Interviewer: The target is a DUF1311 domain-containing protein from Cyanobacteriota: MQANSANSSSQSNPRSGAIDCSNPQTQQEMNQCAAQGYENADRELQAMYQQMQGQMSDNARSQLETAQKEWVEFRTAECHLEAKANEGGSMYPTVLYRCMERVTRDRMKQLQEQVNVKRQIVN

The starting antibody Fv, numbered sequentially along each chain, is: VH: QVQLVQSGAEVKETGESLNISCKVSGNSLTNDAISWVRQMPGNGLEWMGRIDPKNSKTNYRPSFQGHVTISADKSTSTAYLQWRSLKASDTAMYYCARSRGRGFFQSPLSGSLKIWGQGTMVTVSS VL: EIVMTQSPLTLPVTPGAPASISCRSSQSLHGKEEEFGLDWYLQKPGQSPQLLIYLVFILHSGVPDRFSGSGSGTDFTLKISRVEAEDVGVYYCMQGSEGYDFGQGTRLEIK

The two are predicted to dock like this:
């Protein structure tokens, strides 16, 4: 919605807090938009994860939960490492949350590929 | 929208029991917990504890453990704060608030207190 | 338990002037998934507390953009670029990363 809003959305869309993330104007807006992008990706991954759990045996669900808990810790550590040089600066939240969004979307791709492989093997 | 409506002000004596309530109305949020926050006269905010309405699991700040009981009734979407025996130092304003779940596993332990009740004033005299 | 220490405790401000409130945690909030579980709340006179800022940086819905938050680790700041009469009240920081701990509050006053 933000990046490719309908052509009639030239004014701000107040649905999610009055910031138009298609063109942030200040560092504060960039920080807020980066955090929102991460929250959106995290929510999308949560939905995918819950759907996968509903389709799995108890043993497979347990293994996925363990992998996902460790992956959450990886995401945090990796993105703090990538943002280290910006620590204490005004761009730190933007760098951190953009990393967290990217790593989260990479995880969605990894899980989707695992689902696709399993379907191919079964069929 | 979502609202938290608390029961009315109470004037009690030491040693009496009390049960105050916090009713949740409007849209349901699946990962939210209900917290209780105390504000003694002239003082700041103090988190007392919370309950997850889905499973009735509670967590208390250690200083409140055993002094108050937090409970919920899922069928009425109501949380409760209870004292078996009030003390004069229980005189305070009490707020309920919904925590917003955060993190991948949406733990209610980590959420912001987004929606607050109007407060219940409790006055305990000797 | 994490002790949250606010400074100053009372902040008189001329209308239209900027204001800045500091919050320091006794432990770093750095390195946890919810490391930015640092919120700011405003309690206006006679009202319930209300969320202003969450995740250190993000304005809650309806909060004017003259408010901003910053910080990391142990040091966090709330700024108001131009104080208005409606901003009078007590400001609390709260860490929500490991349990819930409020600061002592900062009373903003118009002088």
């Amino acid at each position: 919605m933000q990046a490719n809003s309908a052509n009639s959305s030239s004014q701000s869309n107040p649905r999610s807090g009055a910031i138009d993330c298609s063109n942030p104007q200040t560092q504060q807006e960039m920080n807020q938009c980066a955090a929102q992008g991460y929250e959106n990706a995290d929510r999308e991954l949560q939905a995918m994860y819950q759907q996968m759990q509903g389709q799995m045996s108890d043993n497979a669900r347990s293994q996925l939960e363990t992998a996902q808990k460790e992956w959450v810790e990886f995401r945090t550590a990796e993105c703090h490492l990538e943002a280290k040089a910006n620590e204490g600066g005004s761009m730190y939240p933007t760098v951190l949350y953009r990393c967290m969004e990217r790593v989260t979307r990479d995880r969605m791709k990894q899980l989707q590929e695992q689902v696709n492989v399993k379907r191919q093997i079964v069929n | 929208q979502v609202q938290l409506v608390q029961s009315g002000a109470e004037v009690k004596e030491t040693g009496e029991s009390l049960n105050i309530s916090c009713k949740v109305s409007g849209n349901s949020l699946t990962n939210d917990a209900i917290s209780w926050v105390r504000q003694m006269p002239g003082n700041g905010l103090e988190w007392m504890g919370r309950i997850d309405p889905k499973n009735s699991k509670t967590n208390y700040r250690p200083s409140f453990q055993g002094h108050v009981t937090i409970s919920a009734d899922k069928s009425t979407s109501t949380a409760y704060l209870q004292w078996r025996s009030l003390k004069a130092s229980d005189t305070a304003m009490y707020y309920c608030a919904r925590s917003r779940g955060r993190g991948f596993f949406q733990s209610p332990l980590s959420g912001s207190l987004k929606i607050w009740g109007q407060g219940t004033m409790v006055t305990v005299s000797s | 338990e994490i002790v949250m220490t606010q400074s100053p405790l009372t902040l008189p401000v001329t209308p239209g002037a900027p204001a800045s409130i500091s919050c320091r945690s006794s432990q770093s909030l750095h390195g946890k998934e919810e490391e930015f579980g640092l919120d700011w709340y405003l309690q206006k006179p006679g009202q319930s507390p209300q969320l202003l800022i969450y995740l250190v940086f993000i304005l809650h819905s309806g909060v004017p953009d003259r408010f901003s938050g910053s910080g990391s680790g142990t040091d966090f700041t709330l700024k108001i670029s131009r104080v208005e009469a409606e901003d009078v009240g007590v400001y609390y920081c709260m860490q929500g990363s490991e349990g819930y701990d409020f600061g002592q509050g900062t009373r903003l006053e118009i002088k």

Designer: Every structure here is computed, so each effect on binding is a prediction rather than a measurement.

Interviewer: Does VL E33Q leave the target bound more firmly than the starting design does?

Designer: No, about as firmly, by prediction. The glutamate forms a salt bridge with target R75 and rests against V72, while glutamine holds no steady contact. The binder shifts and gains contacts elsewhere, which may offset the loss. The starting design remains the current lead.

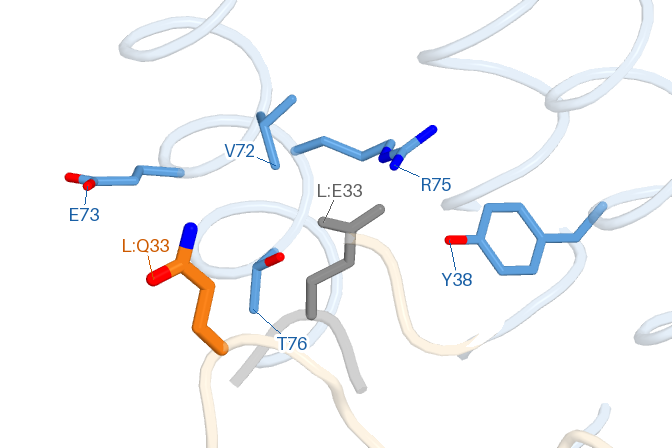
VL E33Q, with the old side chain gray, the new one orange, and target residues including V72, E73 and R75 blue. Throughout, dashed lines are the polar contacts of just the one model drawn; some don't hold up in repeat predictions, and the text doesn't count them.

Interviewer: Is VH R100F/R102L/G103D/F105L a favourable change?

Designer: No, it is predicted to be unfavourable. In the current lead, VH F105 lies against target Y49, Q68 and K69, and the VH G103 backbone hydrogen-bonds to target Q46. The variant cannot be placed reliably, so contacts cannot tell us which mutation hurts.

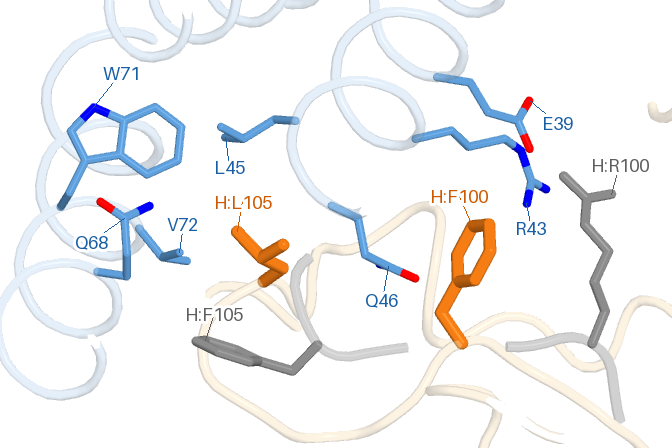
VH F105L and R100F, with target residues including E39, R43, Q46 and Q68.

Interviewer: Will VH F105G with VL E33D/L55V/I58T engage the target more strongly?

Designer: No, less strongly in the prediction. All four side chains shrink, including the VH F105 ring and VL I58, which sits against target A35. Lost packing is a plausible cause, but there is no dependable pose to confirm it.

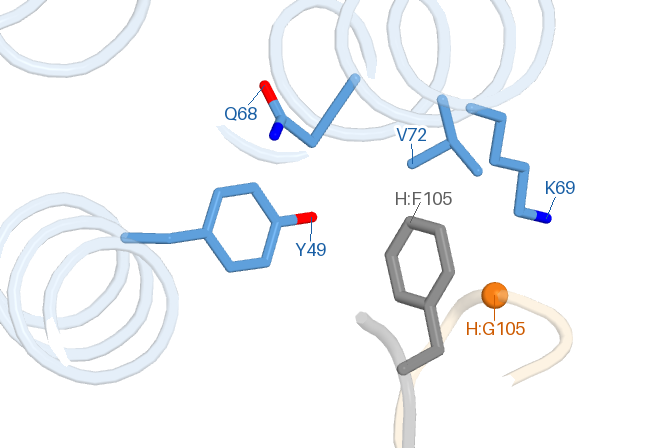
VH F105G laid onto the earlier pose, with target Y49, Q68, K69 and V72.

Interviewer: Is binding lower or higher after VH G103S with VL Y54N/I58N/L59S?

Designer: Predicted binding is lower. VL I58 meets target A35, while VL Y54 and L59 graze target E39 and Q32. Small polar replacements may cover that helix poorly, though the new pose is too uncertain to say.

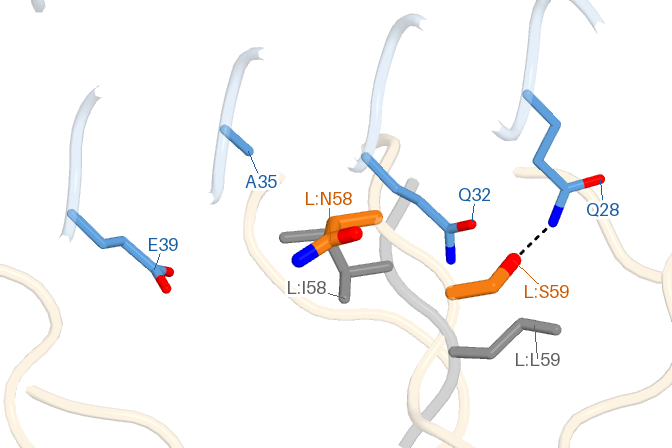
VL I58N and L59S, with target Q28, Q32, A35 and E39.

Interviewer: Does VH F104I with VL G31T/E33Q/L59H hold the target more firmly?

Designer: No, the modelled hold is about the same. VH F104 contacts target L45, Q46, Y49, Q68 and V72, whereas isoleucine keeps only Y49. In the shifted pose, VL H59 hydrogen-bonds to target Q28 and VH L109 reaches target Y38, perhaps compensating. The starting design stays.

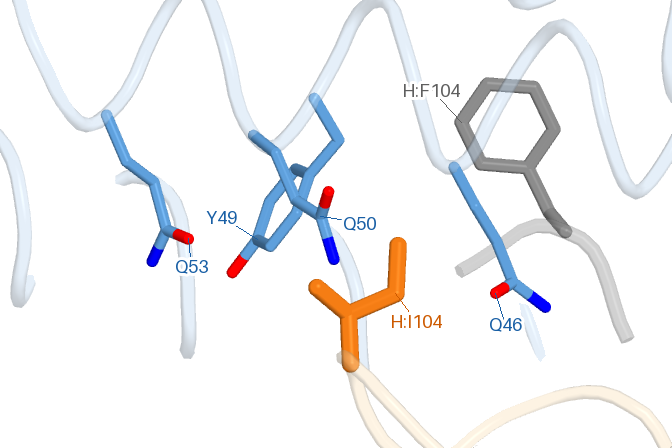
VH F104I, with the old binder laid onto the new pose beside target Q46, Y49, Q50 and Q53.

Interviewer: Is VH Q106P favourable for binding?

Designer: Yes, the predicted gain is large. Glutamine hydrogen-bonds to target Q46, while proline only brushes V72 and R75. But the pose shifts: the VH F105 backbone now bonds to target Q46, and VH F104 trades target Q68 for Q50. Proline restricts the backbone, so it probably helps by shaping CDR-H3. This design becomes the current lead.

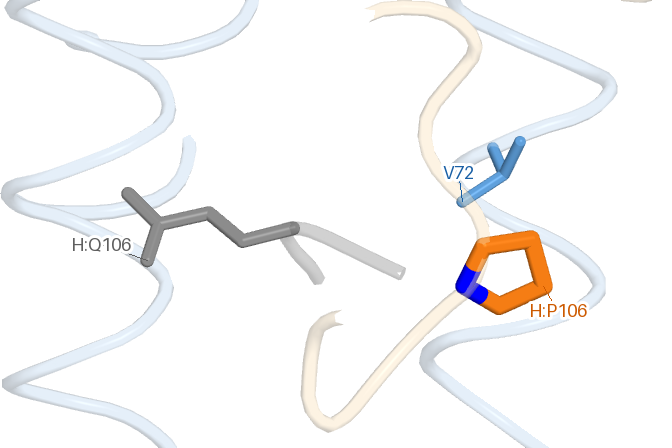
VH Q106P, with the old binder laid onto the new pose beside target V72.

Interviewer: Will adding VH L109F with VL H30F/E34G/E35L strengthen engagement?

Designer: Yes, the computed binding is stronger. VH F109 covers target Y38, E39 and D42, as leucine does. VL F30 settles against target T76 and H80, and the VL G34 backbone hydrogen-bonds to both. VL E35L exchanges a bond to target H80 for packing against Y97, while VL E33 loses its salt bridge. CDR-L1 seems to fit more closely, though no single mutation can take the credit. All four carry forward into the current lead.

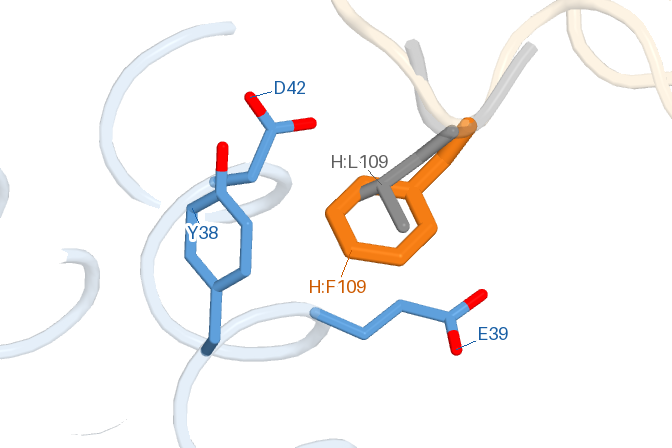
VH L109F, with target Y38, E39 and D42.

Interviewer: Is binding lower or higher after VL G34P?

Designer: Far lower, the prediction says. Glycine's backbone bonds to target T76 and H80 vanish, the pose moves, and VL K32 also loses its bond to target T76. Proline lacks an amide hydrogen and cannot adopt many of glycine's conformations, so it likely distorts this loop.

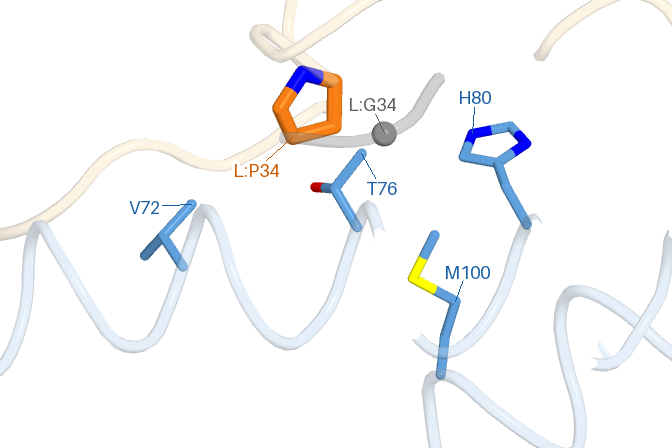
VL G34P, with target V72, T76, H80 and M100.

Interviewer: Does VH F104V grip more firmly than the current lead?

Designer: No, it is expected to grip about as firmly, so phenylalanine stays. Valine keeps the backbone bond to target Q46 and the packing against Y49 and Q50. In this pose, the aromatic ring appears dispensable.

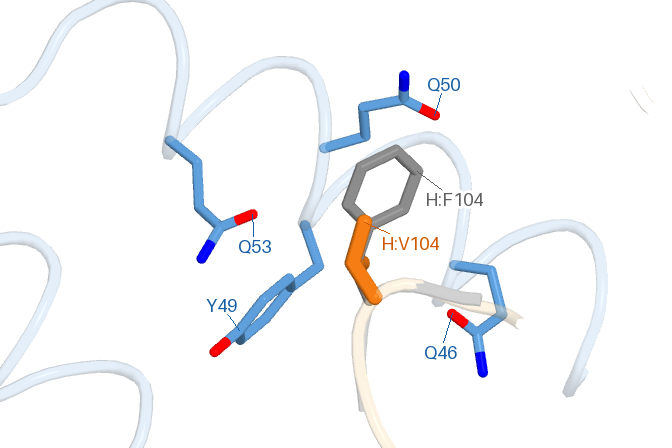
VH F104V, with target Q46, Y49, Q50 and Q53.

Interviewer: Would you call VH L29F favourable?

Designer: It is neutral in the prediction, and is not kept. Neither leucine nor phenylalanine makes lasting contact with the target from this CDR-H1 position, which probably explains the indifference.

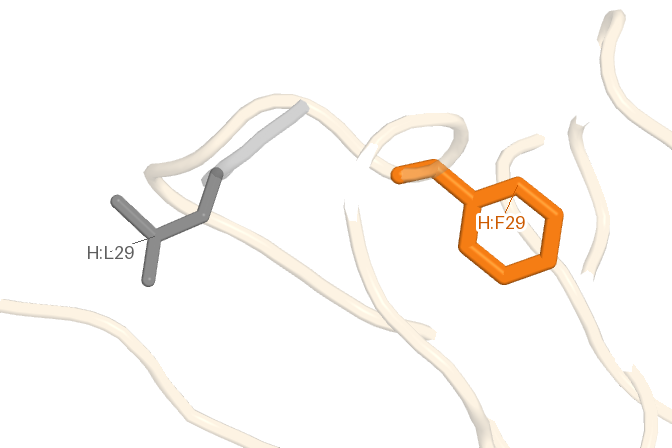
VH L29F, with the old binder laid onto the new pose and no target residue close enough to draw.

Interviewer: Will VH F104Y/S107P with VL L59F/S61R let the binder engage more strongly?

Designer: No, far less strongly, as modelled. VH Y104 gains broad contact, including target L45, W71 and V72. However, VH P107 lacks serine's hydrogen bond to target D42, and the shifted pose loses both the VH R100 salt bridge to that aspartate and the VH F105 bond to target Q46. One well-packed residue apparently cannot make up for those losses, although the four mutations cannot be separated.

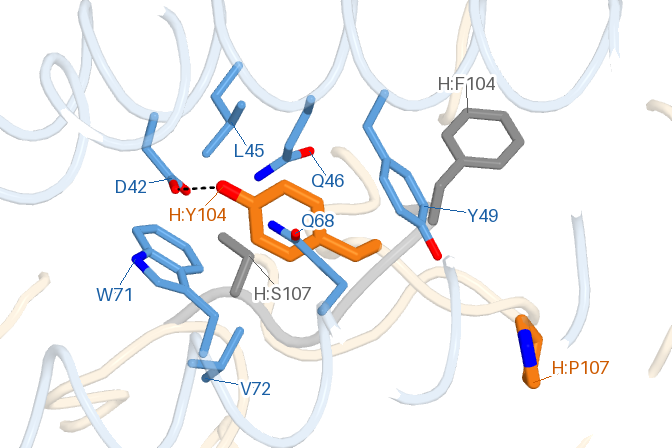
VH F104Y and S107P, with target residues including D42, Q46, Y49 and W71.

Interviewer: Does binding go down or up with VL K32H?

Designer: Neither; predicted binding is essentially unchanged, and lysine stays. Both residues bond to target T76 through the backbone, so the side chain seems to matter little.

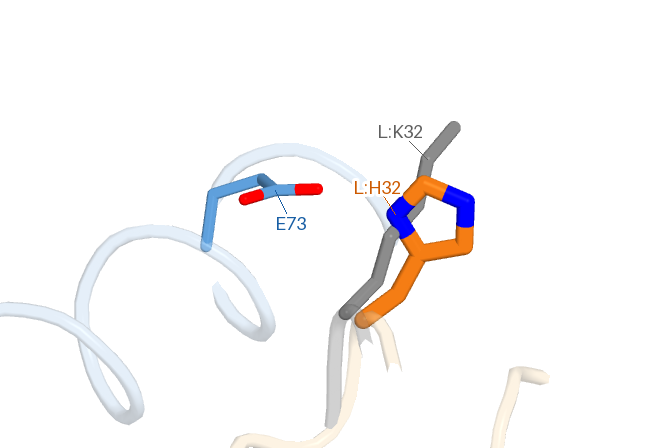
VL K32H, with target E73.

Interviewer: Does VH P108E leave the target more firmly bound?

Designer: No, much less firmly, by prediction. Proline rests against target Y38, while glutamate finds no stable partner. The binder shifts, and VH F104 loses its backbone bond to target Q46. Proline probably supplies both loop rigidity and a nonpolar face for the tyrosine, and a flexible, charged residue offers neither.

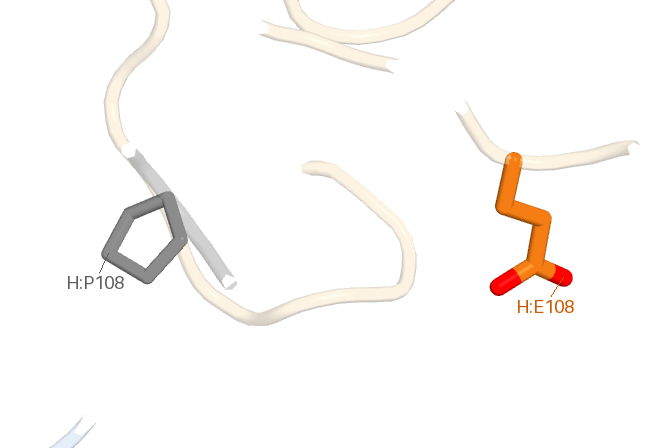
VH P108E, with the old binder laid onto the new pose and no target residue near enough to show.

Interviewer: Is VH S107R a favourable mutation?

Designer: No, it is predicted to be highly unfavourable. Serine hydrogen-bonds to target D42. Arginine could in principle pair with an aspartate, yet it makes no steady contact, and the VH R100 salt bridge to target D42 breaks as the pose moves. The site probably suits a small hydrogen-bond donor.

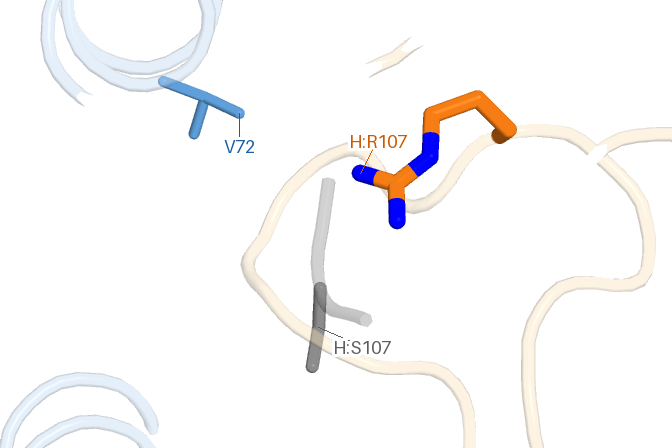
VH S107R, with the old binder laid onto the new pose beside target V72.

Interviewer: Will VH F104T/F105N/S107H with VL G34F give stronger engagement?

Designer: No, the computed binding is far weaker. VH H107 bonds to target Y38, D42 and R75, but VH T104 and N105 only skim the surface that the phenylalanines cover. VL F34 also lacks glycine's bonds to target T76 and H80. Damage in either loop could account for the drop.

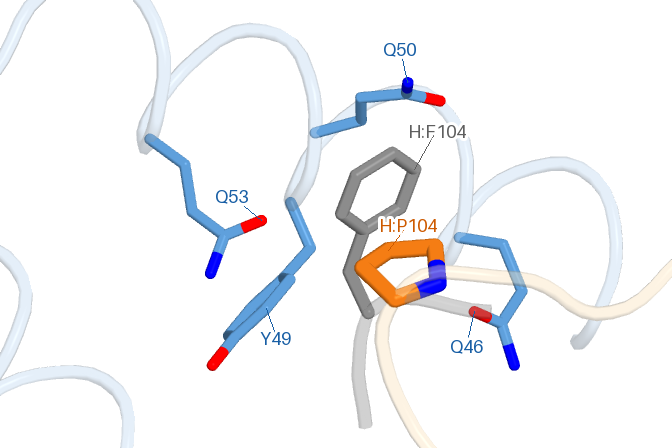
VH F104P, with target Q46, Y49, Q50 and Q53.

Interviewer: Stepping back to the design that precedes that one, is binding lower or higher after VH K54G/F104P/L113F with VL I58T?

Designer: Neither; it is predicted to match the current lead, which stays. VH P104 loses the backbone bond to target Q46 but still lies against Q46, Y49 and Q50. VL T58 hydrogen-bonds to target Y97 in place of isoleucine's packing, while VH G54 and F113 make no steady contact. Gains and losses seem to balance.

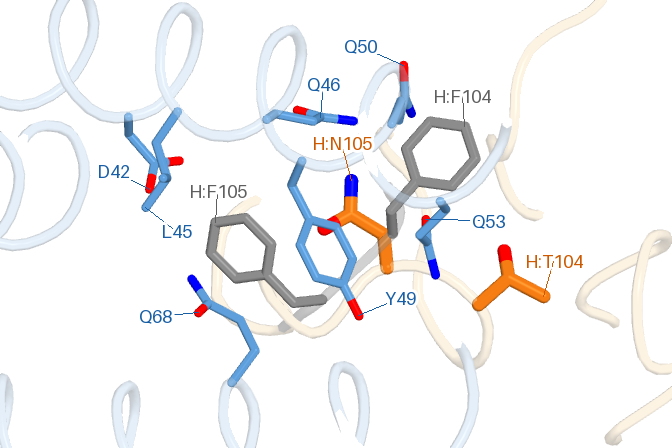
VH F105N and F104T, with target residues including L45, Q46, Y49 and Q68.

Interviewer: Does VH K114Y hold the target more firmly than the current lead?

Designer: No, less firmly in the prediction. Lysine forms a salt bridge with target E39, and tyrosine makes no lasting contact. Losing that charge pair is the likely cause.

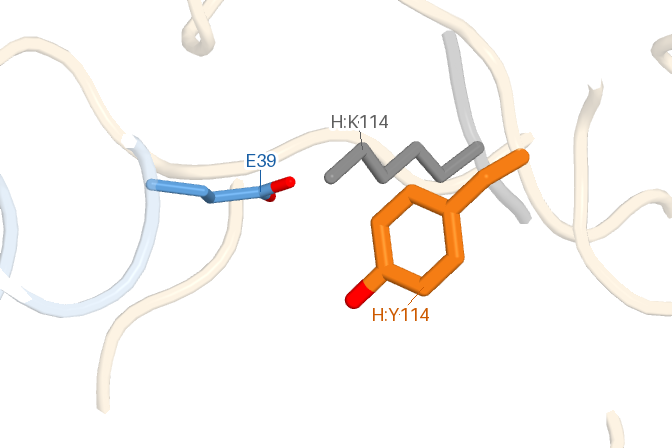
VH K114Y, with target E39.

Interviewer: Which design is best overall?

Designer: The one carrying VH Q106P/L109F and VL H30F/E34G/E35L. It is predicted to bind far better than the start, with a confidently modelled interface: VH: QVQLVQSGAEVKETGESLNISCKVSGNSLTNDAISWVRQMPGNGLEWMGRIDPKNSKTNYRPSFQGHVTISADKSTSTAYLQWRSLKASDTAMYYCARSRGRGFFPSPFSGSLKIWGQGTMVTVSS VL: EIVMTQSPLTLPVTPGAPASISCRSSQSLFGKEGLFGLDWYLQKPGQSPQLLIYLVFILHSGVPDRFSGSGSGTDFTLKISRVEAEDVGVYYCMQGSEGYDFGQGTRLEIK

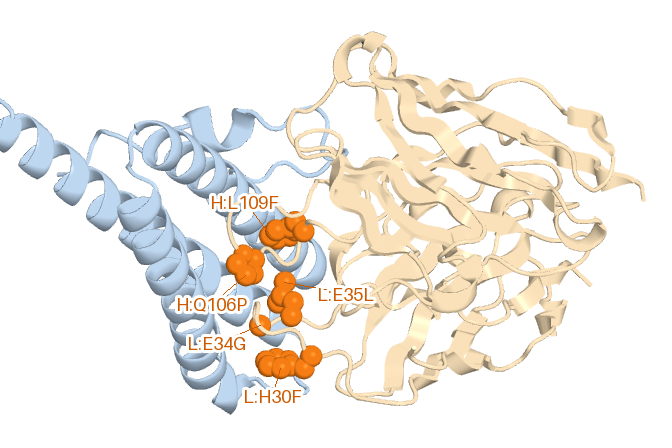
The whole final complex, with the target pale blue, the binder pale orange and side chains that differ from the start as orange spheres.

Interviewer: What does this target want from a binder?

Designer: The predictions favour a well-shaped CDR-H3 lying against the target's helices, with prolines at VH 106 and 108. VH F105 supplies a large hydrophobic side chain for target L45, Y49 and V72, and VH F109 covers target Y38. VH 104 is more forgiving, accepting valine as readily as phenylalanine. The target's acidic patch calls for a small donor at VH 107 and positive charges at VH 100 and 114, pairing with target D42 and E39.

On VL, the predictions favour glycine at 34, whose backbone reaches target T76 and H80, with hydrophobic residues at VL 30 and 35 nearby. VL F57 and I58 cover the surface around target Y92, P93 and Y97. Avoid proline at VL 34, arginine at VH 107, glutamate at VH 108 and loss of the charge at VH 114. Be wary, too, of shrinking VH F105, since every design that does so is predicted to bind less well, though always alongside other mutations.